Scientist: The target is a bacteriophage protein from Pseudomonadota, with this sequence: MGAVLKALDKLTRRDVLVGVPGETADRDQDEYGPMNNPTLAYIHDNGSPAQNIPARPFMAPGIEAARERISSGLGKAANAALDDRDDLAMRHLERIGLAAQSSIRRYISTGNFAPLAAATLRARAARGRKGALLELASRAAGNEPSNESARPLIDSGQLRRSINYVIRGR

The starting minibinder is: NKAFELAKNFAEASYLNFSVNAAYPGMDEKEMEEQLEIARKAVESALESLSGMSREEVRKAFEEFVKSQ

Folding the sequences together gives this model.
């Protein structure tokens, strides 16, 4: 009987962290200068009124889009732990981390975010981003702002690629 | 059914812990650790509520919970 409690307790002492882990946060300088990926993720996820950056939430919505997969995986990990198959339980936790990571990355790519300001599009165009030129031209033709050619949160793709998972014991 | 509700409580507490961890870059370090500790205590409490169930009861309860999502 203590085995049930001990098996599940061991599973619950592991944290699945999904986001921008500190030890993998370094990046080359780009349009954001020396700012690291965790700070950049925070600024875009929450916005920065002082820097005129609107909130573009992606973490919570990205995880919510994978809720069924995460819940199913947690149930499977628990059952594996109940069978004293800690290696299998760990593999389920890893699959959960991958599912969350993939879902957040997909949400960054496909989510409905506030369109980029014209100044941002001009800066991207100056760096050679053809999609920014297309969006500027579309607006000049009288069309409504759109994310189709130039997506918020995706310039070089470094932010999206920085979304990772780790499993941490305590 | 009692077994289902206990498995649901454990899964929900575990999902909350996972959600808090996944939102980690959106919180400062002190706030994040506080939220993680709250989630860990909820999971510990839910785990204690399962202590009287057999392995088969717990397994079936988790299967039912997963399918109910």
């Amino acid at each position: 009987m203590g085995a049930v409690l001990k098996a599940l307790d061991k599973l619950t002492r592991r944290d699945v962290l999904v986001g921008v882990p500190g030890e993998t946060a370094d990046r080359d300088q780009d349009e954001y200068g020396p700012m690291n990926n965790p700070t950049l993720a925070y600024i875009h996820d929450n916005g920065s009124p002082a820097q005129n950056i609107p909130a573009r939430p992606f973490m919570a919505p990205g995880i919510e889009a994978a809720r069924e997969r995460i819940s199913s995986g947690l149930g499977k990990a628990a059952n594996a732990a109940l069978d004293d198959r800690d290696d299998l339980a760990m593999r389920h936790l890893e699959r959960i981390g991958l599912a969350a990571q993939s879902s957040i990355r997909r949400y960054i790519s496909t989510g409905n975010f506030a369109p980029l300001a014209a100044a941002t599009l001009r800066a991207r165009a100056a760096r050679g981003r053809k999609g920014a030129l297309l969006e500027l031209a579309s607006r000049a033709a009288g069309n409504e702002p759109s994310n189709e050619s130039a997506r918020p949160l995706i310039d070089s793709g470094q932010l999206r690629r920085s979304i990772n998972y780790v499993i941490r014991g305590r | 059914n009692k077994a289902f509700e206990l498995a649901k409580n454990f899964a929900e507490a575990s999902y909350l812990n996972f959600s808090v961890n996944a939102a980690y870059p959106g919180m400062d370090e002190k706030e994040m650790e506080e939220q993680l500790e709250i989630a860990r205590k909820a999971v510990e409490s839910a785990l204690e509520s399962l202590s009287g169930m057999s392995r088969e009861e717990v397994r079936k309860a988790f299967e039912e919970f997963v399918k109910s999502q």

Colleague: Every structure and every change in binding here is a computational prediction, unconfirmed by measurement.

Scientist: Is predicted binding up, down or flat after the binder edit R55K?

Colleague: Up, so this variant becomes the current lead. In helix 3, lysine keeps arginine's contact with target V4 and its hydrogen bond to the L82 backbone. It gives up a salt bridge to target D84 but adds packing against A3 and L82, so the slimmer tip may fit this nonpolar patch better.

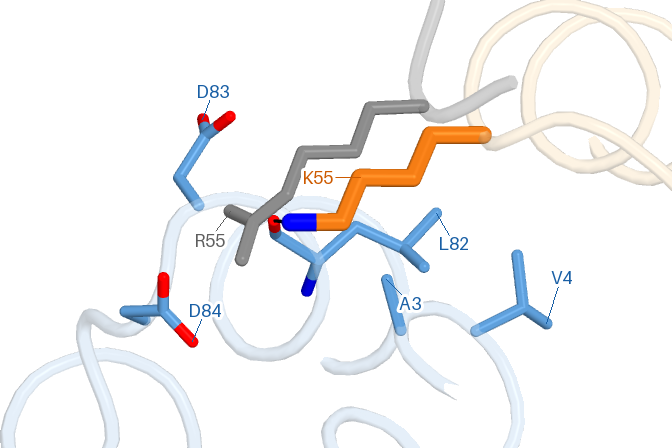
R55K beside target A3, V4, L82 and D84, with the old side chain gray, the new one orange and target residues blue. Dashes in these pictures mark polar contacts in a single prediction; some don't hold up in repeat predictions, and the text doesn't count them.

Scientist: Where does a variant with Y15W, E33Q and Q69S stand against the current lead?

Colleague: Behind it in predicted binding. Tryptophan in helix 1 reaches target I63 and E64 but leaves L74. E33Q removes a salt bridge to target R168, and Q69S removes a hydrogen bond to target R67. Those polar losses may outweigh anything the larger ring adds.

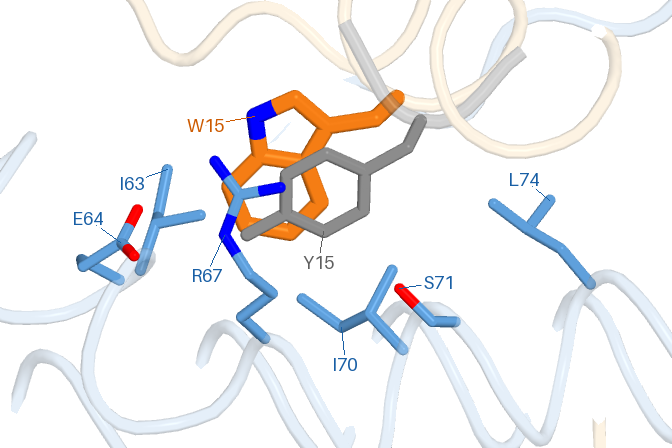
Y15W with target I63, E64, R67, I70 and L74.

Scientist: Do Y15Q, A22I and L36Y make a better or a worse binder?

Colleague: A far worse one, by prediction, with no reliable placement on the target. In the current lead, binder Y15 rests on target R67, I70 and L74, binder A22 on I63, and binder L36 on L17. Enlarging the latter two could crowd the interface, but no single edit can be blamed.

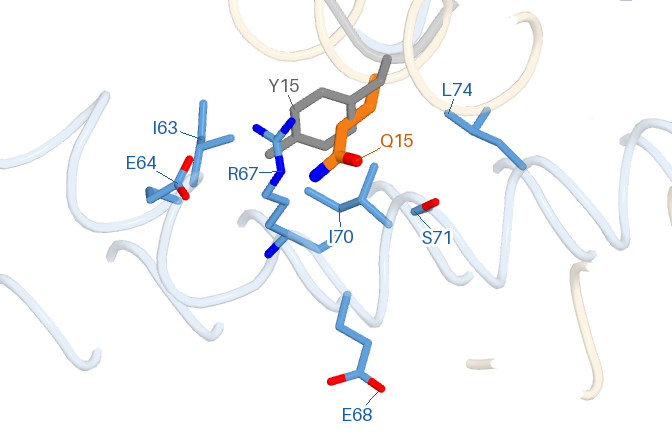
Y15Q with target R67, I70 and L74.

Scientist: Up, down or flat after F10H?

Colleague: Predicted binding is sharply down, and no dependable complex emerges. The helix 1 phenylalanine lies against target L8 and T12. Histidine is smaller and more polar, which suggests that this spot needs a hydrophobic surface and that a ring alone is not enough.

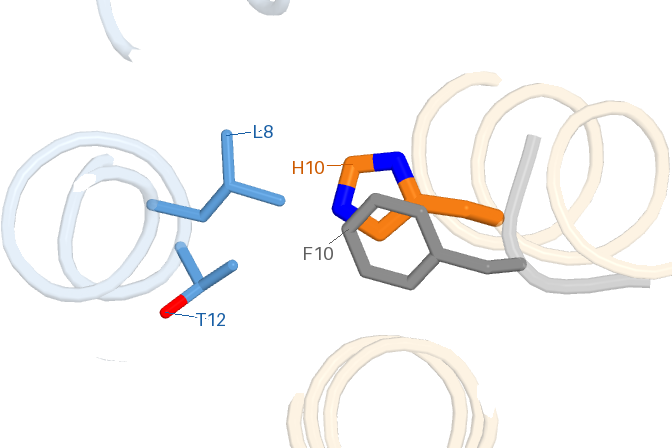
F10H with target L8 and T12.

Scientist: Where does V66H place the design?

Colleague: Behind the current lead, as modelled. This helix 3 position shifts its contact from target S72 to G75, while binder Y15 loses target L74 and binder R59 loses its hydrogen bond to target N79. The bulkier ring may disturb how the helices sit.

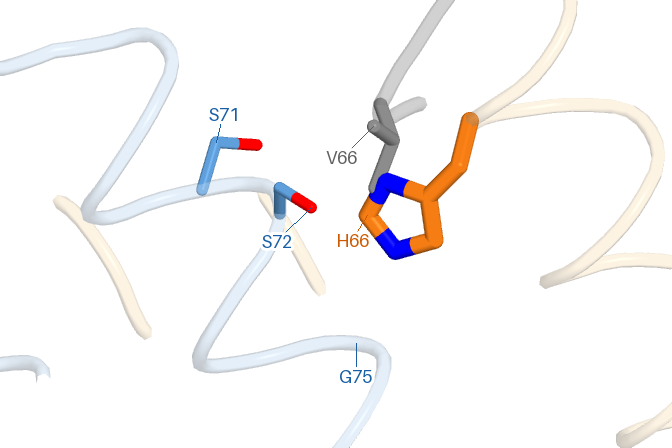
V66H with target S71, S72 and G75.

Scientist: Is the binder better or worse with Y24L, E48V and L50H?

Colleague: Far worse in the prediction, which cannot settle on a bound arrangement. Binder Y24 and E48 have little contact to lose, whereas L50 in helix 2 leans on target V4. A polar histidine there is a plausible cause, though it is not tested alone.

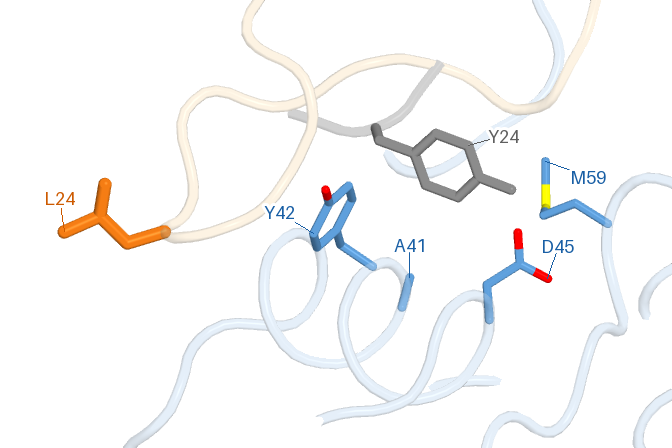
Y24L laid onto the earlier design's pose, with target A41, Y42, D45 and M59.

Scientist: Which way does binding go with Y15S, L50A and V58M?

Colleague: It is predicted to stay about flat, so the current lead stays. Serine only grazes target I70 and L74, while the alanine and methionine both keep contact with target V4. Binder N21 gains a hydrogen bond to the target V16 backbone, which may help offset the missing tyrosine ring.

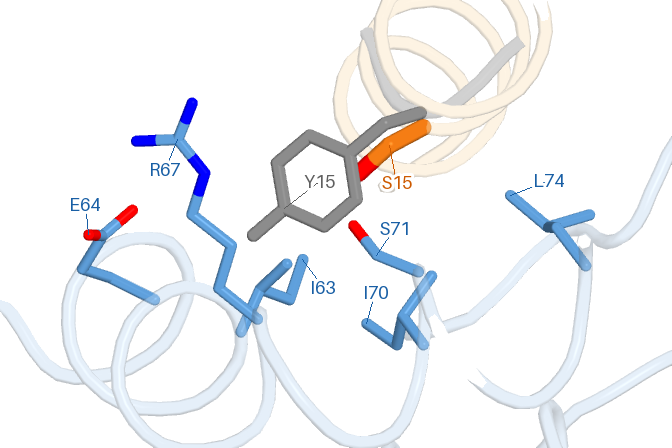
Y15S with target R67, I70 and L74.

Scientist: How does N17P compare with the current lead?

Colleague: It falls behind in predicted binding. The asparagine only brushes target D15; proline meets target T12, and the binder shifts, separating its F10 from target L8 and its Y15 from target L74. Proline lacks the backbone hydrogen that a helix uses for bonding, so it probably distorts helix 1.

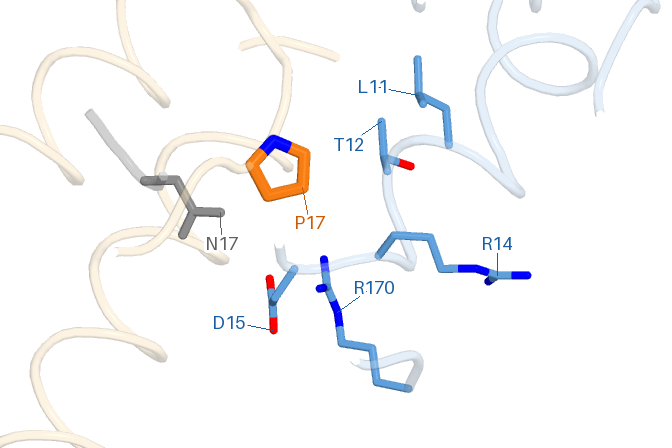
N17P with the old binder laid onto the new pose, near target L11, T12 and D15.

Scientist: Do L47K, R59K and A61G give a better or a worse binder?

Colleague: A far better one, by prediction, and all three carry forward. In helix 2, leucine touches target L5 and L8; lysine keeps L8 and adds a salt bridge to D9 and a hydrogen bond to T12. Its hydrocarbon stem and charged tip seem suited to that mixed surface. Binder K59 keeps the salt bridge to target D83, and position 61 makes no lasting contact either way. L47K is the likeliest contributor, but the gain belongs to the set.

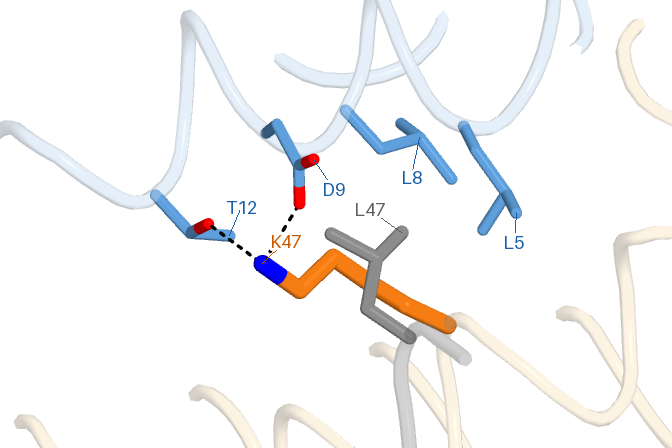
L47K with target L5, L8, D9 and T12.

Scientist: Up, down or flat with A22M, L50M and V66L?

Colleague: Down, in the prediction. Binder M22 trades target V18 for M59, position 50 remains marginal, and L66 adds target S72 to G75 and K76. Binder Y24 even gains a hydrogen bond to target D45, so the contacts do not readily explain the decline.

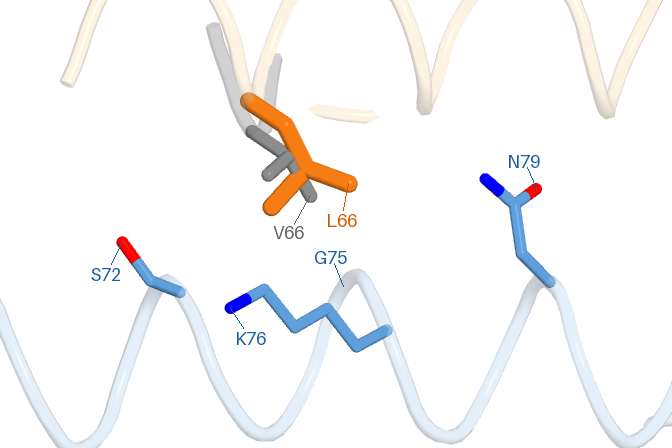
V66L with target S72, G75 and K76.

Scientist: Where do F18M, K47M and M53R leave the design?

Colleague: Behind the current lead in modelled binding. F18 in helix 1 fills a hydrophobic pocket of target V16, V18, I63, I70, I96 and A100; methionine loses V18, I63 and A100. K47M gives up the polar bonds to target D9 and T12, while loop position 53 hardly reaches target V4 before or after. Either loss could matter.

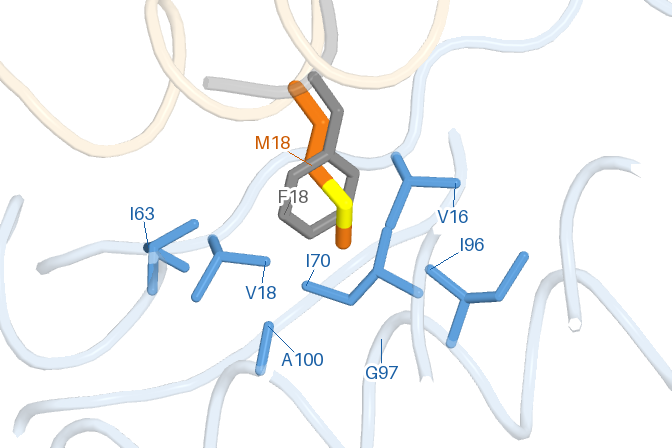
F18M with target V16, V18, I63, I70, I96 and A100.

Scientist: Is it a better or a worse binder with N17E, A23L and G26L?

Colleague: Better, as predicted, and this becomes the current lead. All three sit in helix 1. Binder L23 settles on target M59 and A60, where alanine offers little. L26 replaces a glycine without stable contacts, covering target A41, Y42, D45 and M59, with a backbone hydrogen bond to N46. Binder E17 swaps a hydrogen bond to target D15 for a salt bridge to R170, though D15's like charge remains close. The added hydrophobic coverage plausibly helps, but the edits are not separated.

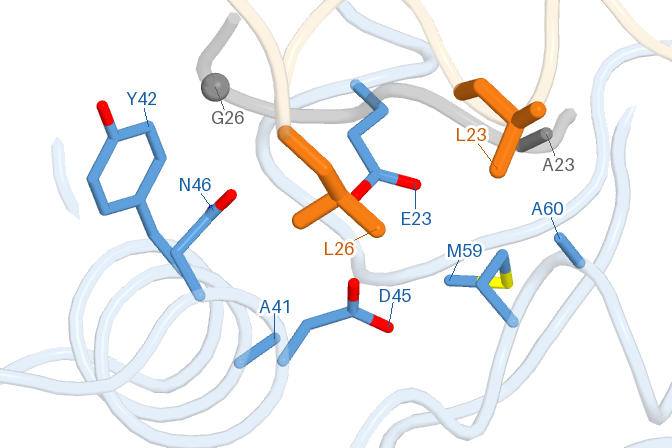
G26L and A23L with the old binder laid onto the new pose, near target Y42, D45, M59 and A60.

Scientist: Which way does binding move after L23P, L26F and F62R?

Colleague: Far down, by prediction. Proline loses target A60 and may strain helix 1. Phenylalanine reaches target V20 and F58 but loses Y42 and the bond to N46. In helix 3, arginine keeps only target G75, abandoning the nonpolar A78 and L82, where a charge is probably unwelcome.

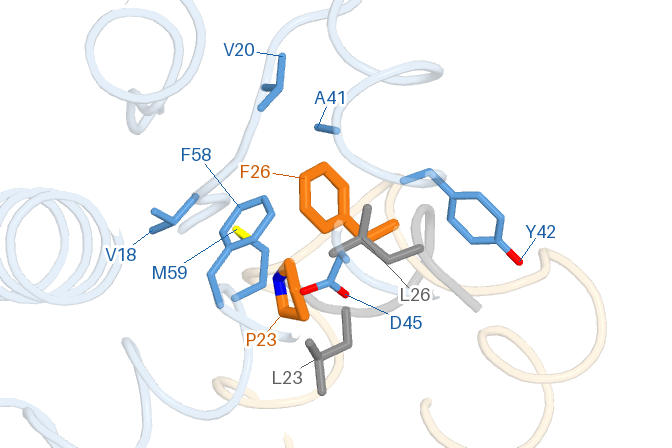
L26F and L23P with target V20, A41, Y42, F58 and M59.

Scientist: Where does the Y15K, L26M and S51M variant stand?

Colleague: Far behind the current lead in predicted binding. Binder Y15 lies on target I63, R67 and I70 and hydrogen bonds to E64; lysine merely skims that area. Binder M26 loses target Y42 and N46, and M51 scarcely meets target L5, which serine packs against. Loosening several places together may explain the size of the drop.

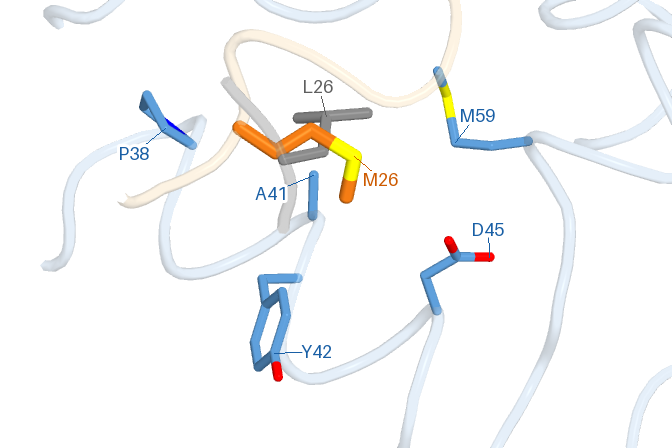
L26M with the old binder laid onto the new pose, near target A41, Y42, D45 and M59.

Scientist: Better or worse with F62Y, E63H and F65I?

Colleague: Far worse, as modelled. Along helix 3, tyrosine keeps target G75 and A78 but loses L82, histidine loses a faint contact with target N79, and isoleucine loses target S71. Tyrosine's hydroxyl may suit that nonpolar patch poorly, as arginine's charge might, though neither edit appears alone.

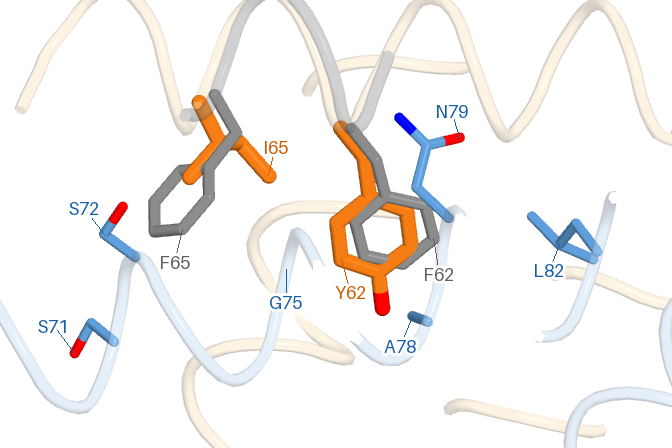
F62Y and F65I with target S71, G75, A78 and L82.

Scientist: Up, down or flat after E44L?

Colleague: About flat in the prediction, so the edit is not kept. The helix 2 glutamate sits near the like charge of target D9. Leucine removes that pairing but finds no steady partner, suggesting that the repulsion costs little.

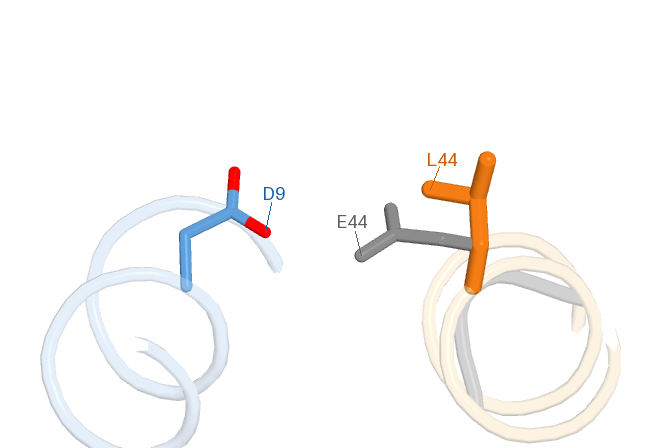
E44L with target D9.

Scientist: How does a variant with L50K, K55A and K59R compare with the current lead?

Colleague: It is predicted to be far behind, with no trustworthy bound position. L50K puts a charge where leucine meets target L8, and K55A removes a side chain resting on target L82. Binder K59 pairs with target D83, but so does arginine in earlier designs, making the other two edits likelier causes.

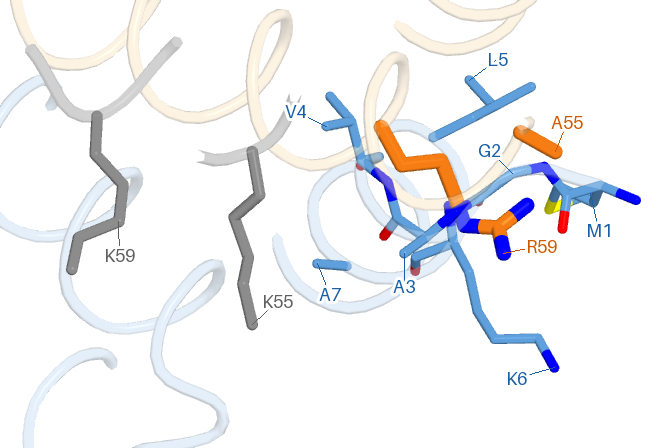
K59R and K55A laid onto the earlier design's pose, with target A3, V4 and L5.

Scientist: Does Y15F make a better or a worse binder?

Colleague: Neither; predicted binding stays comparable, and the current lead stands. Phenylalanine preserves the packing on target I63, R67 and I70 and drops the hydrogen bond to E64, so that bond appears to contribute little.

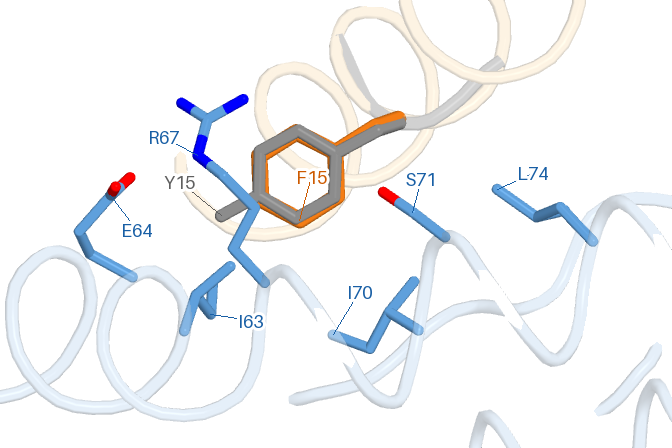
Y15F with target I63, E64, R67 and I70.

Scientist: Which design ranks best overall?

Colleague: The one carrying N17E, A23L, G26L, L47K, R55K, R59K and A61G. It is predicted to bind far better than the start, with a confidently modelled interface. Its sequence is: NKAFELAKNFAEASYLEFSVNALYPLMDEKEMEEQLEIARKAVESAKESLSGMSKEEVKKGFEEFVKSQ

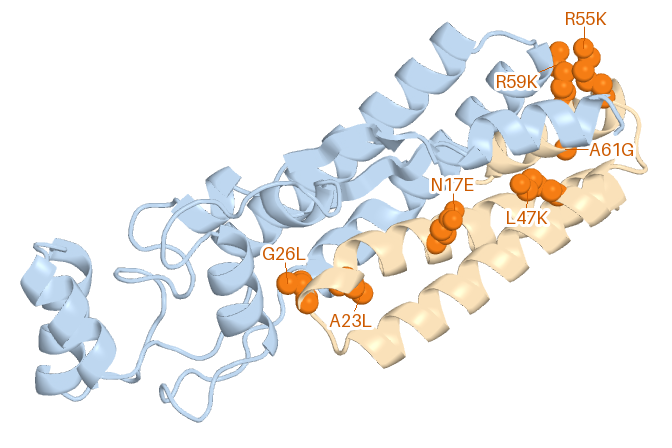
The final complex, with the target pale blue, the binder pale orange and side chains that differ from the start as orange spheres.

Scientist: What does this target want from a binder?

Colleague: The predictions favor a broad hydrophobic face. In helix 1, that means binder F10 on target L8 and T12, F18 in the pocket around target V16, I70 and I96, and leucines at 23 and 26 around target M59. In helix 3, they favor F62 against target A78 and L82, and a compact valine at 66.

Around that face, they favor long charged side chains: binder K47 by target D9 and T12, K55 by target L82, K59 by target D83, and E17 by target R170. Binder position 15 is less clear-cut, accepting phenylalanine and, in one combination, serine.

They disfavor proline in helix 1, histidine at binder 10 or 66, and polar or charged groups at 50 or 62. Many of these preferences come from grouped edits, so they are less certain than those isolated by F10H, N17P, R55K and V66H.